The target is an MmcQ/YjbR family DNA-binding protein from Alphaproteobacteria.

Target sequence: MSDVNSIFERLKLLAVQAGLPEVEQSTHYGTPALKVGGKAFVSVKNDETIVLAVPIDEKERLIEMAPDIYFQTDHYRGWPSLPVRIDEISDDELKMRLVAAWRFRAPKKLAATYQG

Starting minibinder sequence: MIERIKEKLDELIEKLKEVEKKYKDPKELVKEADKLFKKAEKEIGEIIKKAPKEERSELKDRLNALEIVHEYVRDSANLKLAIRNIRKIIEEGQ

This is the structural model for those sequences.
Amino acid sequence: MSDVNSIFERLKLLAVQAGLPEVEQSTHYGTPALKVGGKAFVSVKNDETIVLAVPIDEKERLIEMAPDIYFQTDHYRGWPSLPVRIDEISDDELKMRLVAAWRFRAPKKLAATYQG
Amino acid sequence: MIERIKEKLDELIEKLKEVEKKYKDPKELVKEADKLFKKAEKEIGEIIKKAPKEERSELKDRLNALEIVHEYVRDSANLKLAIRNIRKIIEEGQ
């Protein structure tokens, strides 16, 4: 159902709907990514998974609360990067997570201008 | 330019292995590792400044990743996981 291109279009649409400023379309380790200030806040790992920038303590809480959506592999230990099952997350929740990820990576002055 | 960054990351790994073996007190370990991370970050930053503009985004991704590992070491004193994660920065280009 979902492919990498359609997943990336979904991410771009939600970022626009949330009004996130200064979002750059780019790549991150060879996958489609949205960046702010040169730092990726979300990328499309494959046709099942996106990876969000999330502080490590928040990542653990999200996995505990919603393991059907959020997970971790050994690869991501020690990284503030959270795999997400793209077909399990609603647009409303994904939009909230995109805003949080953007705030996490955005320069402080830029983040202060955002009113969402 | 990516090969030069990988060489600096390899050098950092070897030095961190020596710190991990030598220092058992977490505070001393972090202090010595911090010096090594800062040196590597500075050297990699200089390599990036000399790189063609079209290459800089990919190279900055690696520097950003190293800074993340550095912060993790400051918070956890876990050099074994840090070394593994620096290797992942090197291997991403496989």

All structures and effects described here come from computer prediction rather than measurement.

The first variant is S57N, in the binder's third helix, where the serine hydrogen-bonds to the target's Lys35. It is predicted to improve binding and becomes the best design so far. Asn57 keeps that bond and adds others to the target's Ser26 and Thr27, probably because the longer amide can both reach this strand and pair with its polar groups.

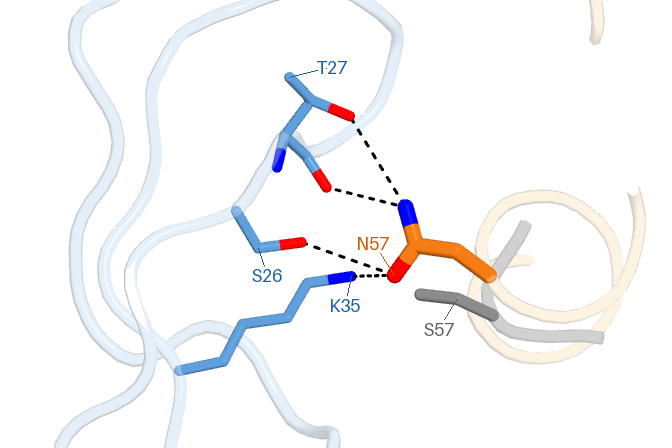
S57N beside the target's Ser26, Thr27 and Lys35, with the old side chain gray, the new one orange and target residues blue. Only one of the repeated predictions is pictured each time, with dashes for its possible hydrogen bonds; some don't hold up in repeat predictions, and the text doesn't count them.

Next comes A65F+E92A. Ala65, also in helix 3, rests against the target's Trp79, while Glu92, in a loop near the binder's end, only grazes the target's Tyr29 and His75. The pair is predicted to bind far worse, and no reliable complex emerges. Crowding by the phenyl ring is plausible, but the mutations cannot be separated.

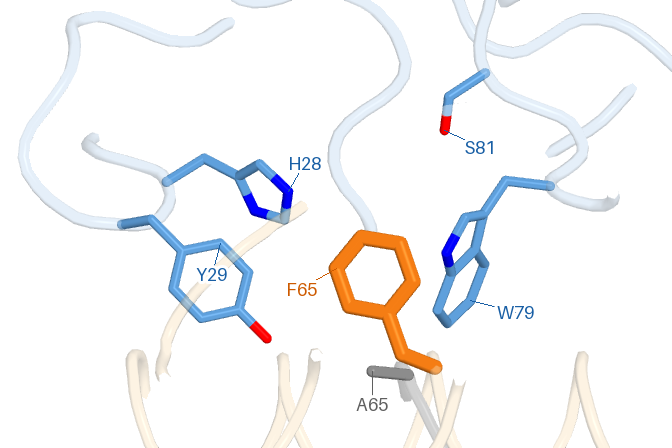
A65F with the target's His28, Tyr29, Trp79 and Ser81.

N85V changes a helix 4 asparagine that lies against the target's Trp79 and hydrogen-bonds to both it and the Arg77 backbone. This is predicted to impair binding severely, leaving no trustworthy pose. Valine cannot make those side-chain hydrogen bonds, which likely help anchor the target's loop.

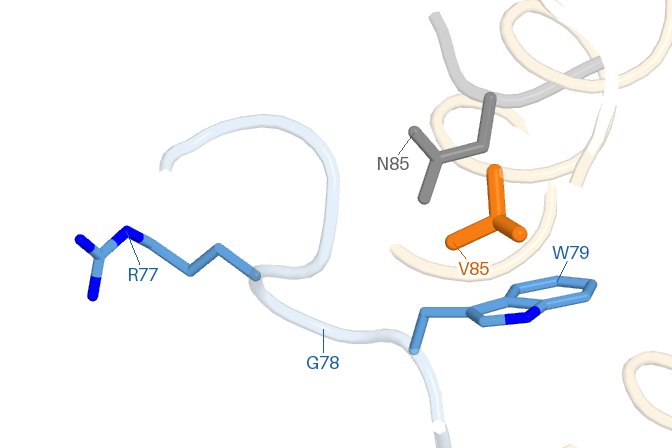
N85V with the target's Arg77, Gly78 and Trp79.

A65L+I68P alters two helix 3 residues that touch the target's Trp79, with Ile68 also meeting Pro80. The variant is predicted to bind much worse and has no dependable placement. Proline tends to disrupt helices, though the larger leucine could share the blame.

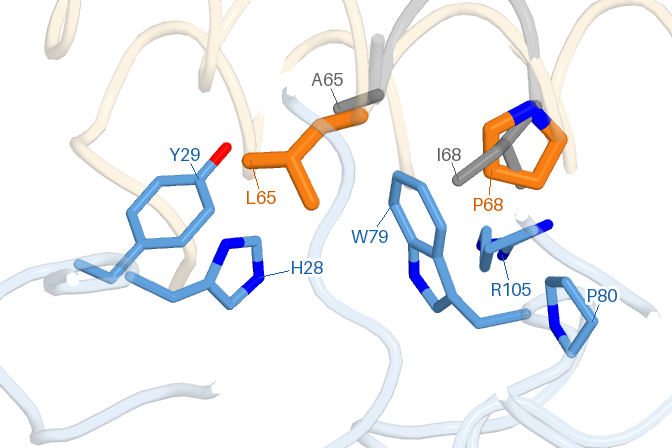
A65L+I68P laid onto the earlier design's pose, with the target's His28, Tyr29, Trp79, Pro80 and Arg105.

E92F puts an aromatic ring in place of the glutamate that brushes the target's Tyr29 and His75. It is predicted to impair binding. Phe92 does settle against His75, so the contacts do not explain the loss.

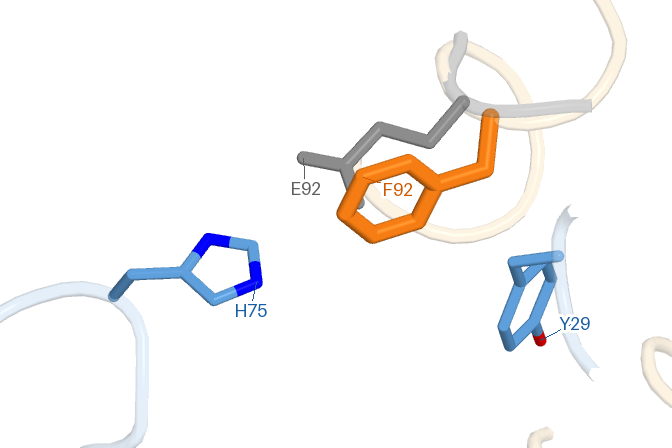
E92F with the target's Tyr29 and His75.

E92V replaces the same loosely engaged glutamate with a small branched residue. Predicted binding is about unchanged, and Glu92 stays. Val92 only skims the target's Tyr29, and new contacts elsewhere, from binder Arg62 to Tyr29 and binder Gln94 to the target's His28, bring no net gain.

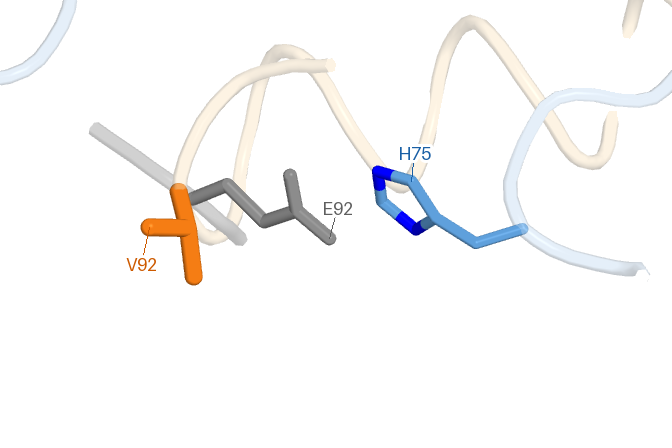
E92V with the target's His75.

D61Q changes a helix 3 aspartate that forms a salt bridge with the target's Lys35, hydrogen-bonds to His28 and sits against His28 and Tyr29. The mutation is predicted to impair binding drastically, with no convincing complex. Glutamine is both neutral and longer, so the site probably depends on the charge, the short reach or both.

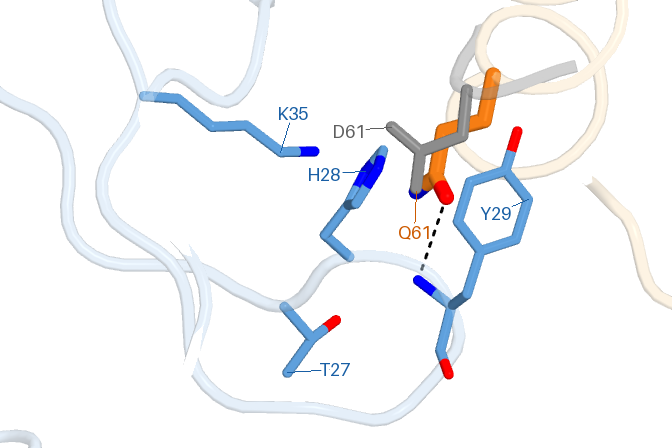
D61Q with the target's Thr27, His28, Tyr29 and Lys35.

A65D places a carboxylate where alanine touches the target's Trp79. This variant is predicted to bind better and is carried forward alongside S57N. Asp65 retains the Trp79 contact while packing against and hydrogen-bonding to the target's Tyr29, which binder Arg62 now touches too. A short acid appears well suited to the polar edges of these aromatic residues.

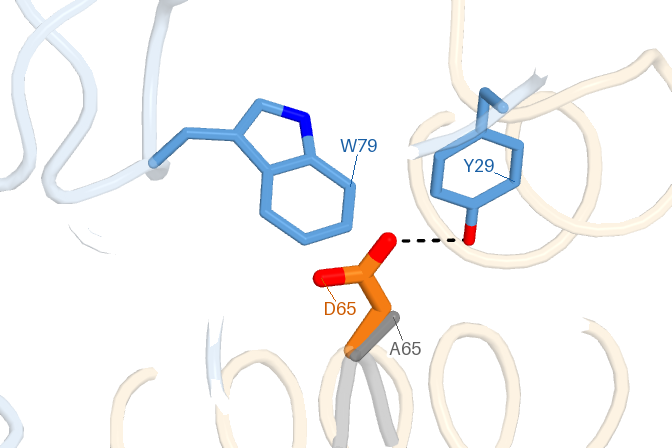
A65D with the target's Tyr29 and Trp79.

N85Y returns to the asparagine that bonds to the target's Trp79 and Arg77 backbone. It is predicted to bind far worse. Tyr85 lies on Gly78 and Trp79 and bonds to the Gly78 backbone, but the original hydrogen bonds are gone. The interface also shifts, with binder Ile68 leaving the target's Pro80 and binder Tyr72 leaving Gly78. Together with valine, this suggests that the asparagine's precise bonding geometry matters.

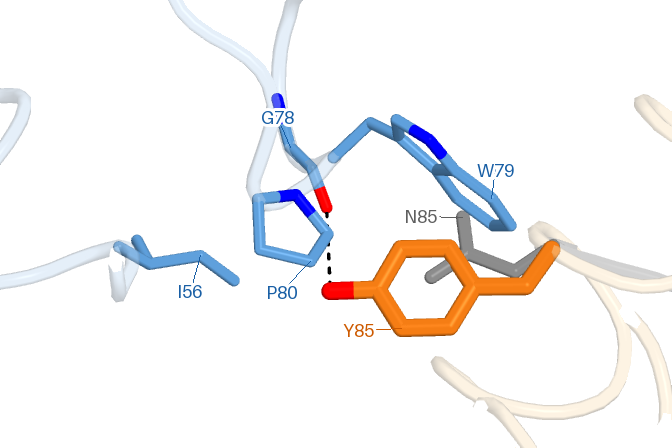
N85Y, with the old binder laid onto the new pose, beside the target's Ile56, Gly78, Trp79 and Pro80.

R84H swaps a helix 4 arginine that makes a salt bridge and a backbone hydrogen bond with the target's Asp74, while lying near the like-charged Arg77. The change is predicted to impair binding. His84 finds no lasting partner, and binder Leu81 and Asn85 both lose their contacts with Arg77. That wider loosening may matter more than the lost salt bridge.

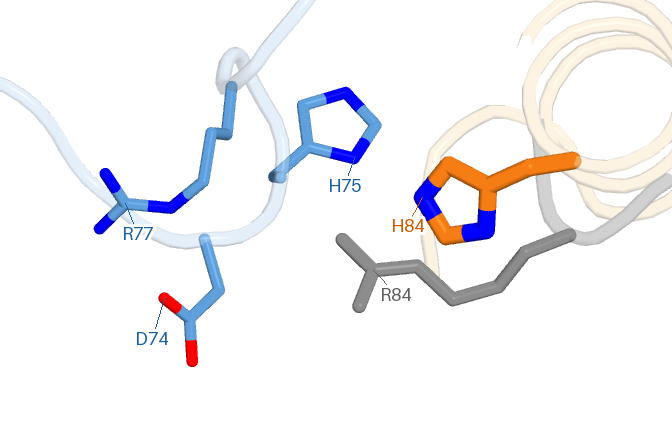
R84H with the target's Asp74, His75 and Arg77.

V69G removes a helix 3 side chain that leans on the target's Trp79. The variant is predicted to bind worse. Gly69 hardly reaches the tryptophan, and binder Tyr72 and Leu81 slip off the target's Gly78 and Arg77, respectively. Lost nonpolar packing and a more flexible helix are both likely costs.

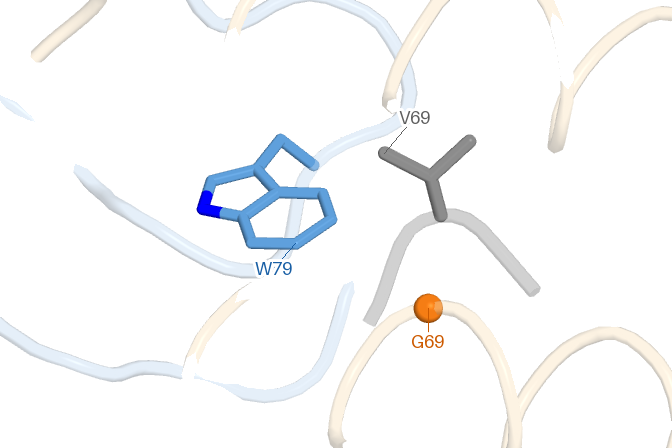
V69G with the target's Trp79.

D65N turns the aspartate that bonds to the target's Tyr29 and touches Trp79 into its amide. This is predicted to impair binding heavily, and no reliable pose remains. The shapes are so similar that the carboxylate itself seems important. Yet neutral alanine was tolerated, so charge alone is not the explanation, and the amide may be a poor match for its neighbors.

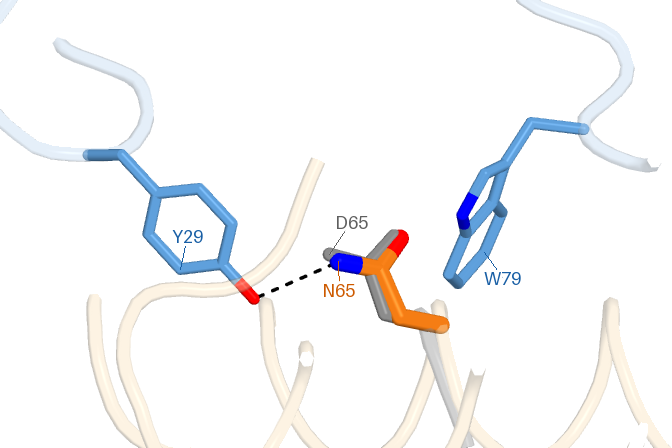
D65N with the target's Tyr29 and Trp79.

I68D+Y72F changes two helix 3 residues: Ile68 contacts the target's Trp79 and Pro80, and Tyr72 covers its Ile56 and Gly78. The pair is predicted to bind far better and joins the best design so far. Asp68 keeps the isoleucine's packing partners and adds a salt bridge to the target's Arg105, while Phe72 covers the same patch without a hydroxyl. The charge pair is an appealing explanation, and phenylalanine may suit the nonpolar patch, but neither mutation is tested alone.

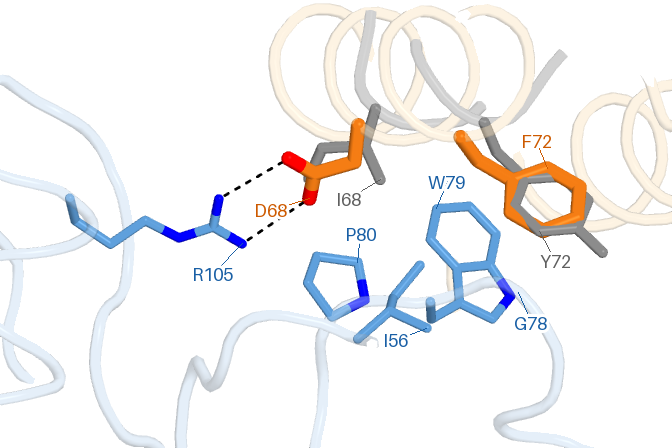
I68D+Y72F with the target's Ile56, Gly78, Trp79, Pro80 and Arg105.

D10R reverses a charge in helix 1, at a position with no persistent target contact. Binding is predicted to stay about the same, and the mutation is not kept. Arg10 likewise stays clear of the target.

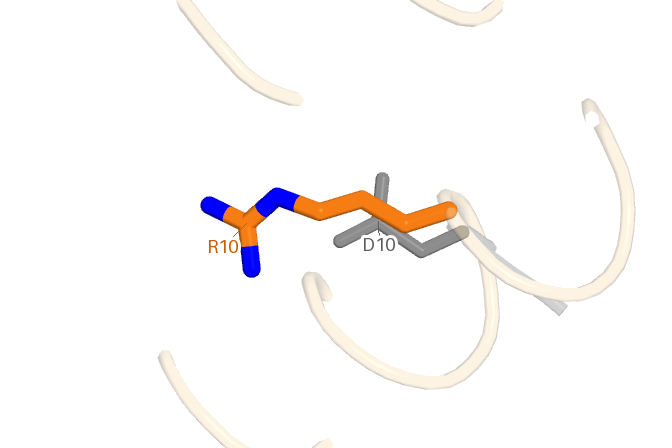
D10R, with no target residue close enough to draw.

R84E reverses the charge of the arginine paired with the target's Asp74 and close to its Arg77. Predicted binding is essentially level, so Arg84 remains. Glu84 only grazes Arg77, which suggests the Asp74 salt bridge is dispensable here. Relief of repulsion from Arg77 may offset its loss, though histidine, tried in an earlier background, shows that not every replacement is harmless.

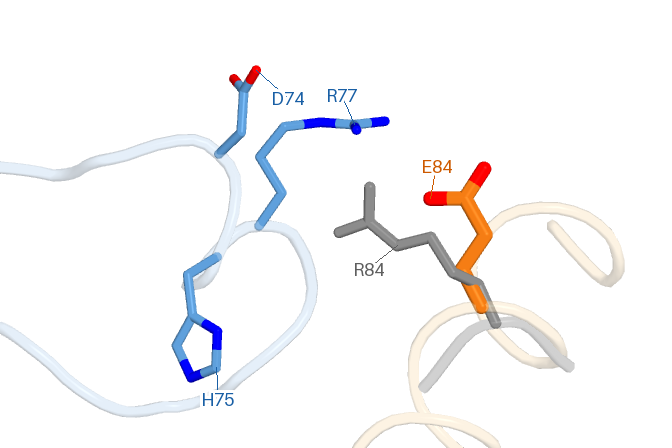
R84E with the target's Asp74, His75 and Arg77.

L36A trims a helix 2 leucine that has no regular contact with the target. It is predicted to leave binding much as it was and is not adopted. Ala36 is also off the interface, and the modelled complex seems to tolerate the smaller side chain.

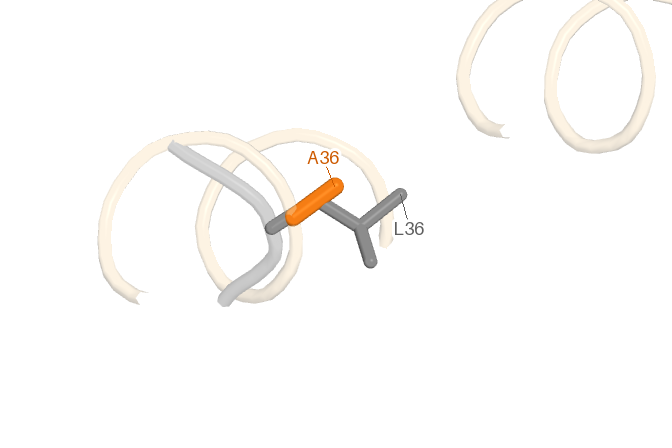
L36A, with no target residue near enough to show.

E92I revisits the loop glutamate, which now just brushes the target's Tyr29. The variant is predicted to bind about equally well and is set aside. Ile92 makes only glancing contact with Tyr29 and His75, and binder Phe72 loses touch with the target's Ile56. As with valine, a branched residue here seems too peripheral to help.

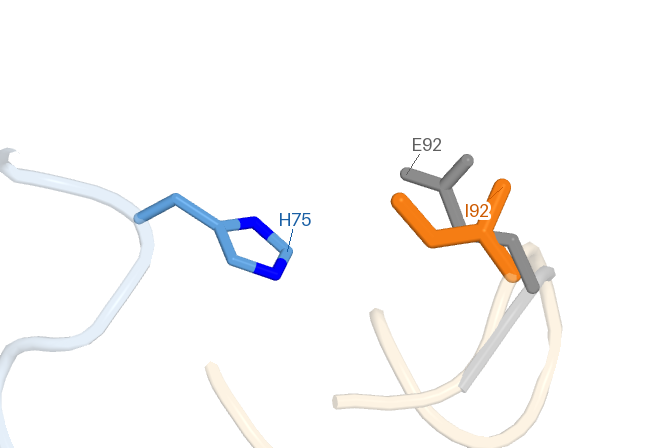
E92I with the target's His75.

D65Y+E92Q replaces both the aspartate lying against the target's Tyr29 and Trp79 and the glutamate skimming Tyr29. The combination is predicted to impair binding greatly. Tyr65 touches both aromatics and the target's His28, but hydrogen-bonds to His28 instead of Tyr29, and binder Asn57 loses its bond to the target's Ser26. Gln92 remains marginal. Position 65 is the likelier cause given its sensitivity, although this variant does not isolate it.

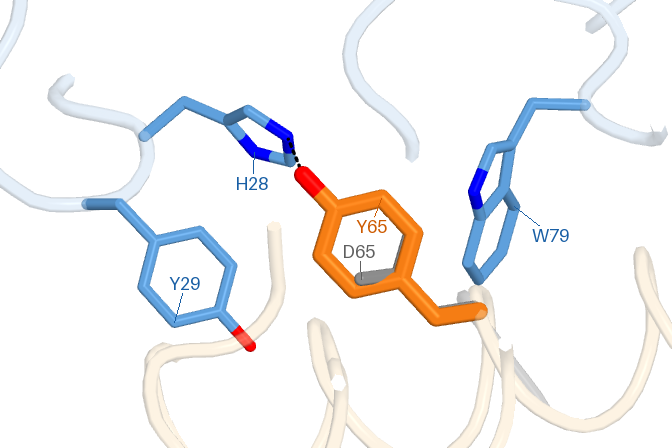
D65Y with the target's His28, Tyr29 and Trp79.

The best design overall carries S57N+A65D+I68D+Y72F and is predicted to bind far better than the start, with a confidently modelled interface.

Final sequence: MIERIKEKLDELIEKLKEVEKKYKDPKELVKEADKLFKKAEKEIGEIIKKAPKEERNELKDRLNDLEDVHEFVRDSANLKLAIRNIRKIIEEGQ

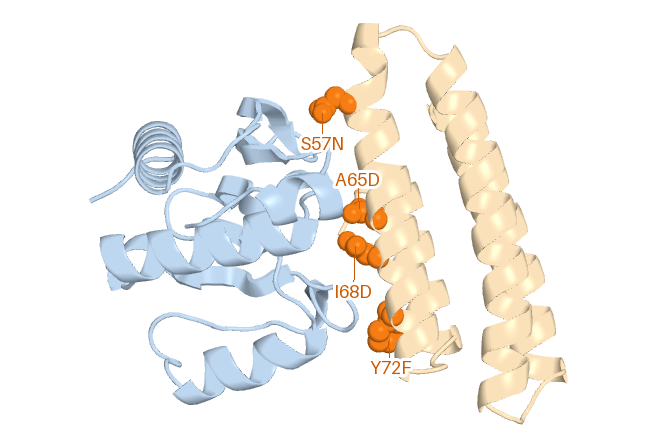
The final complex, with the target pale blue, the binder pale orange and side chains that differ from the start as orange spheres.

For this target, the predictions favor a binder whose third and fourth helices surround Trp79 while short polar side chains engage the surface nearby. On helix 3, that means asparagine at 57 for the target's Ser26, Thr27 and Lys35, aspartate at 61 for its His28 and Lys35, and aspartate at 65 for its Tyr29. Aspartate at 68, facing the target's Arg105, and phenylalanine at 72, over its Ile56 and Gly78, are favored as a pair. Valine at 69 supplies nonpolar packing against Trp79, and asparagine at 85 bonds to that tryptophan and the Arg77 backbone.

The predictions disfavor the amides tried in place of Asp61 and Asp65, glycine at 69, valine or tyrosine at 85, histidine at 84 and phenylalanine at 92. Bulky residues at 65 and proline at 68 also look risky, though they appear only in double mutants. The changes tried at 10 and 36, glutamate at 84, and valine or isoleucine at 92 make little difference to predicted binding.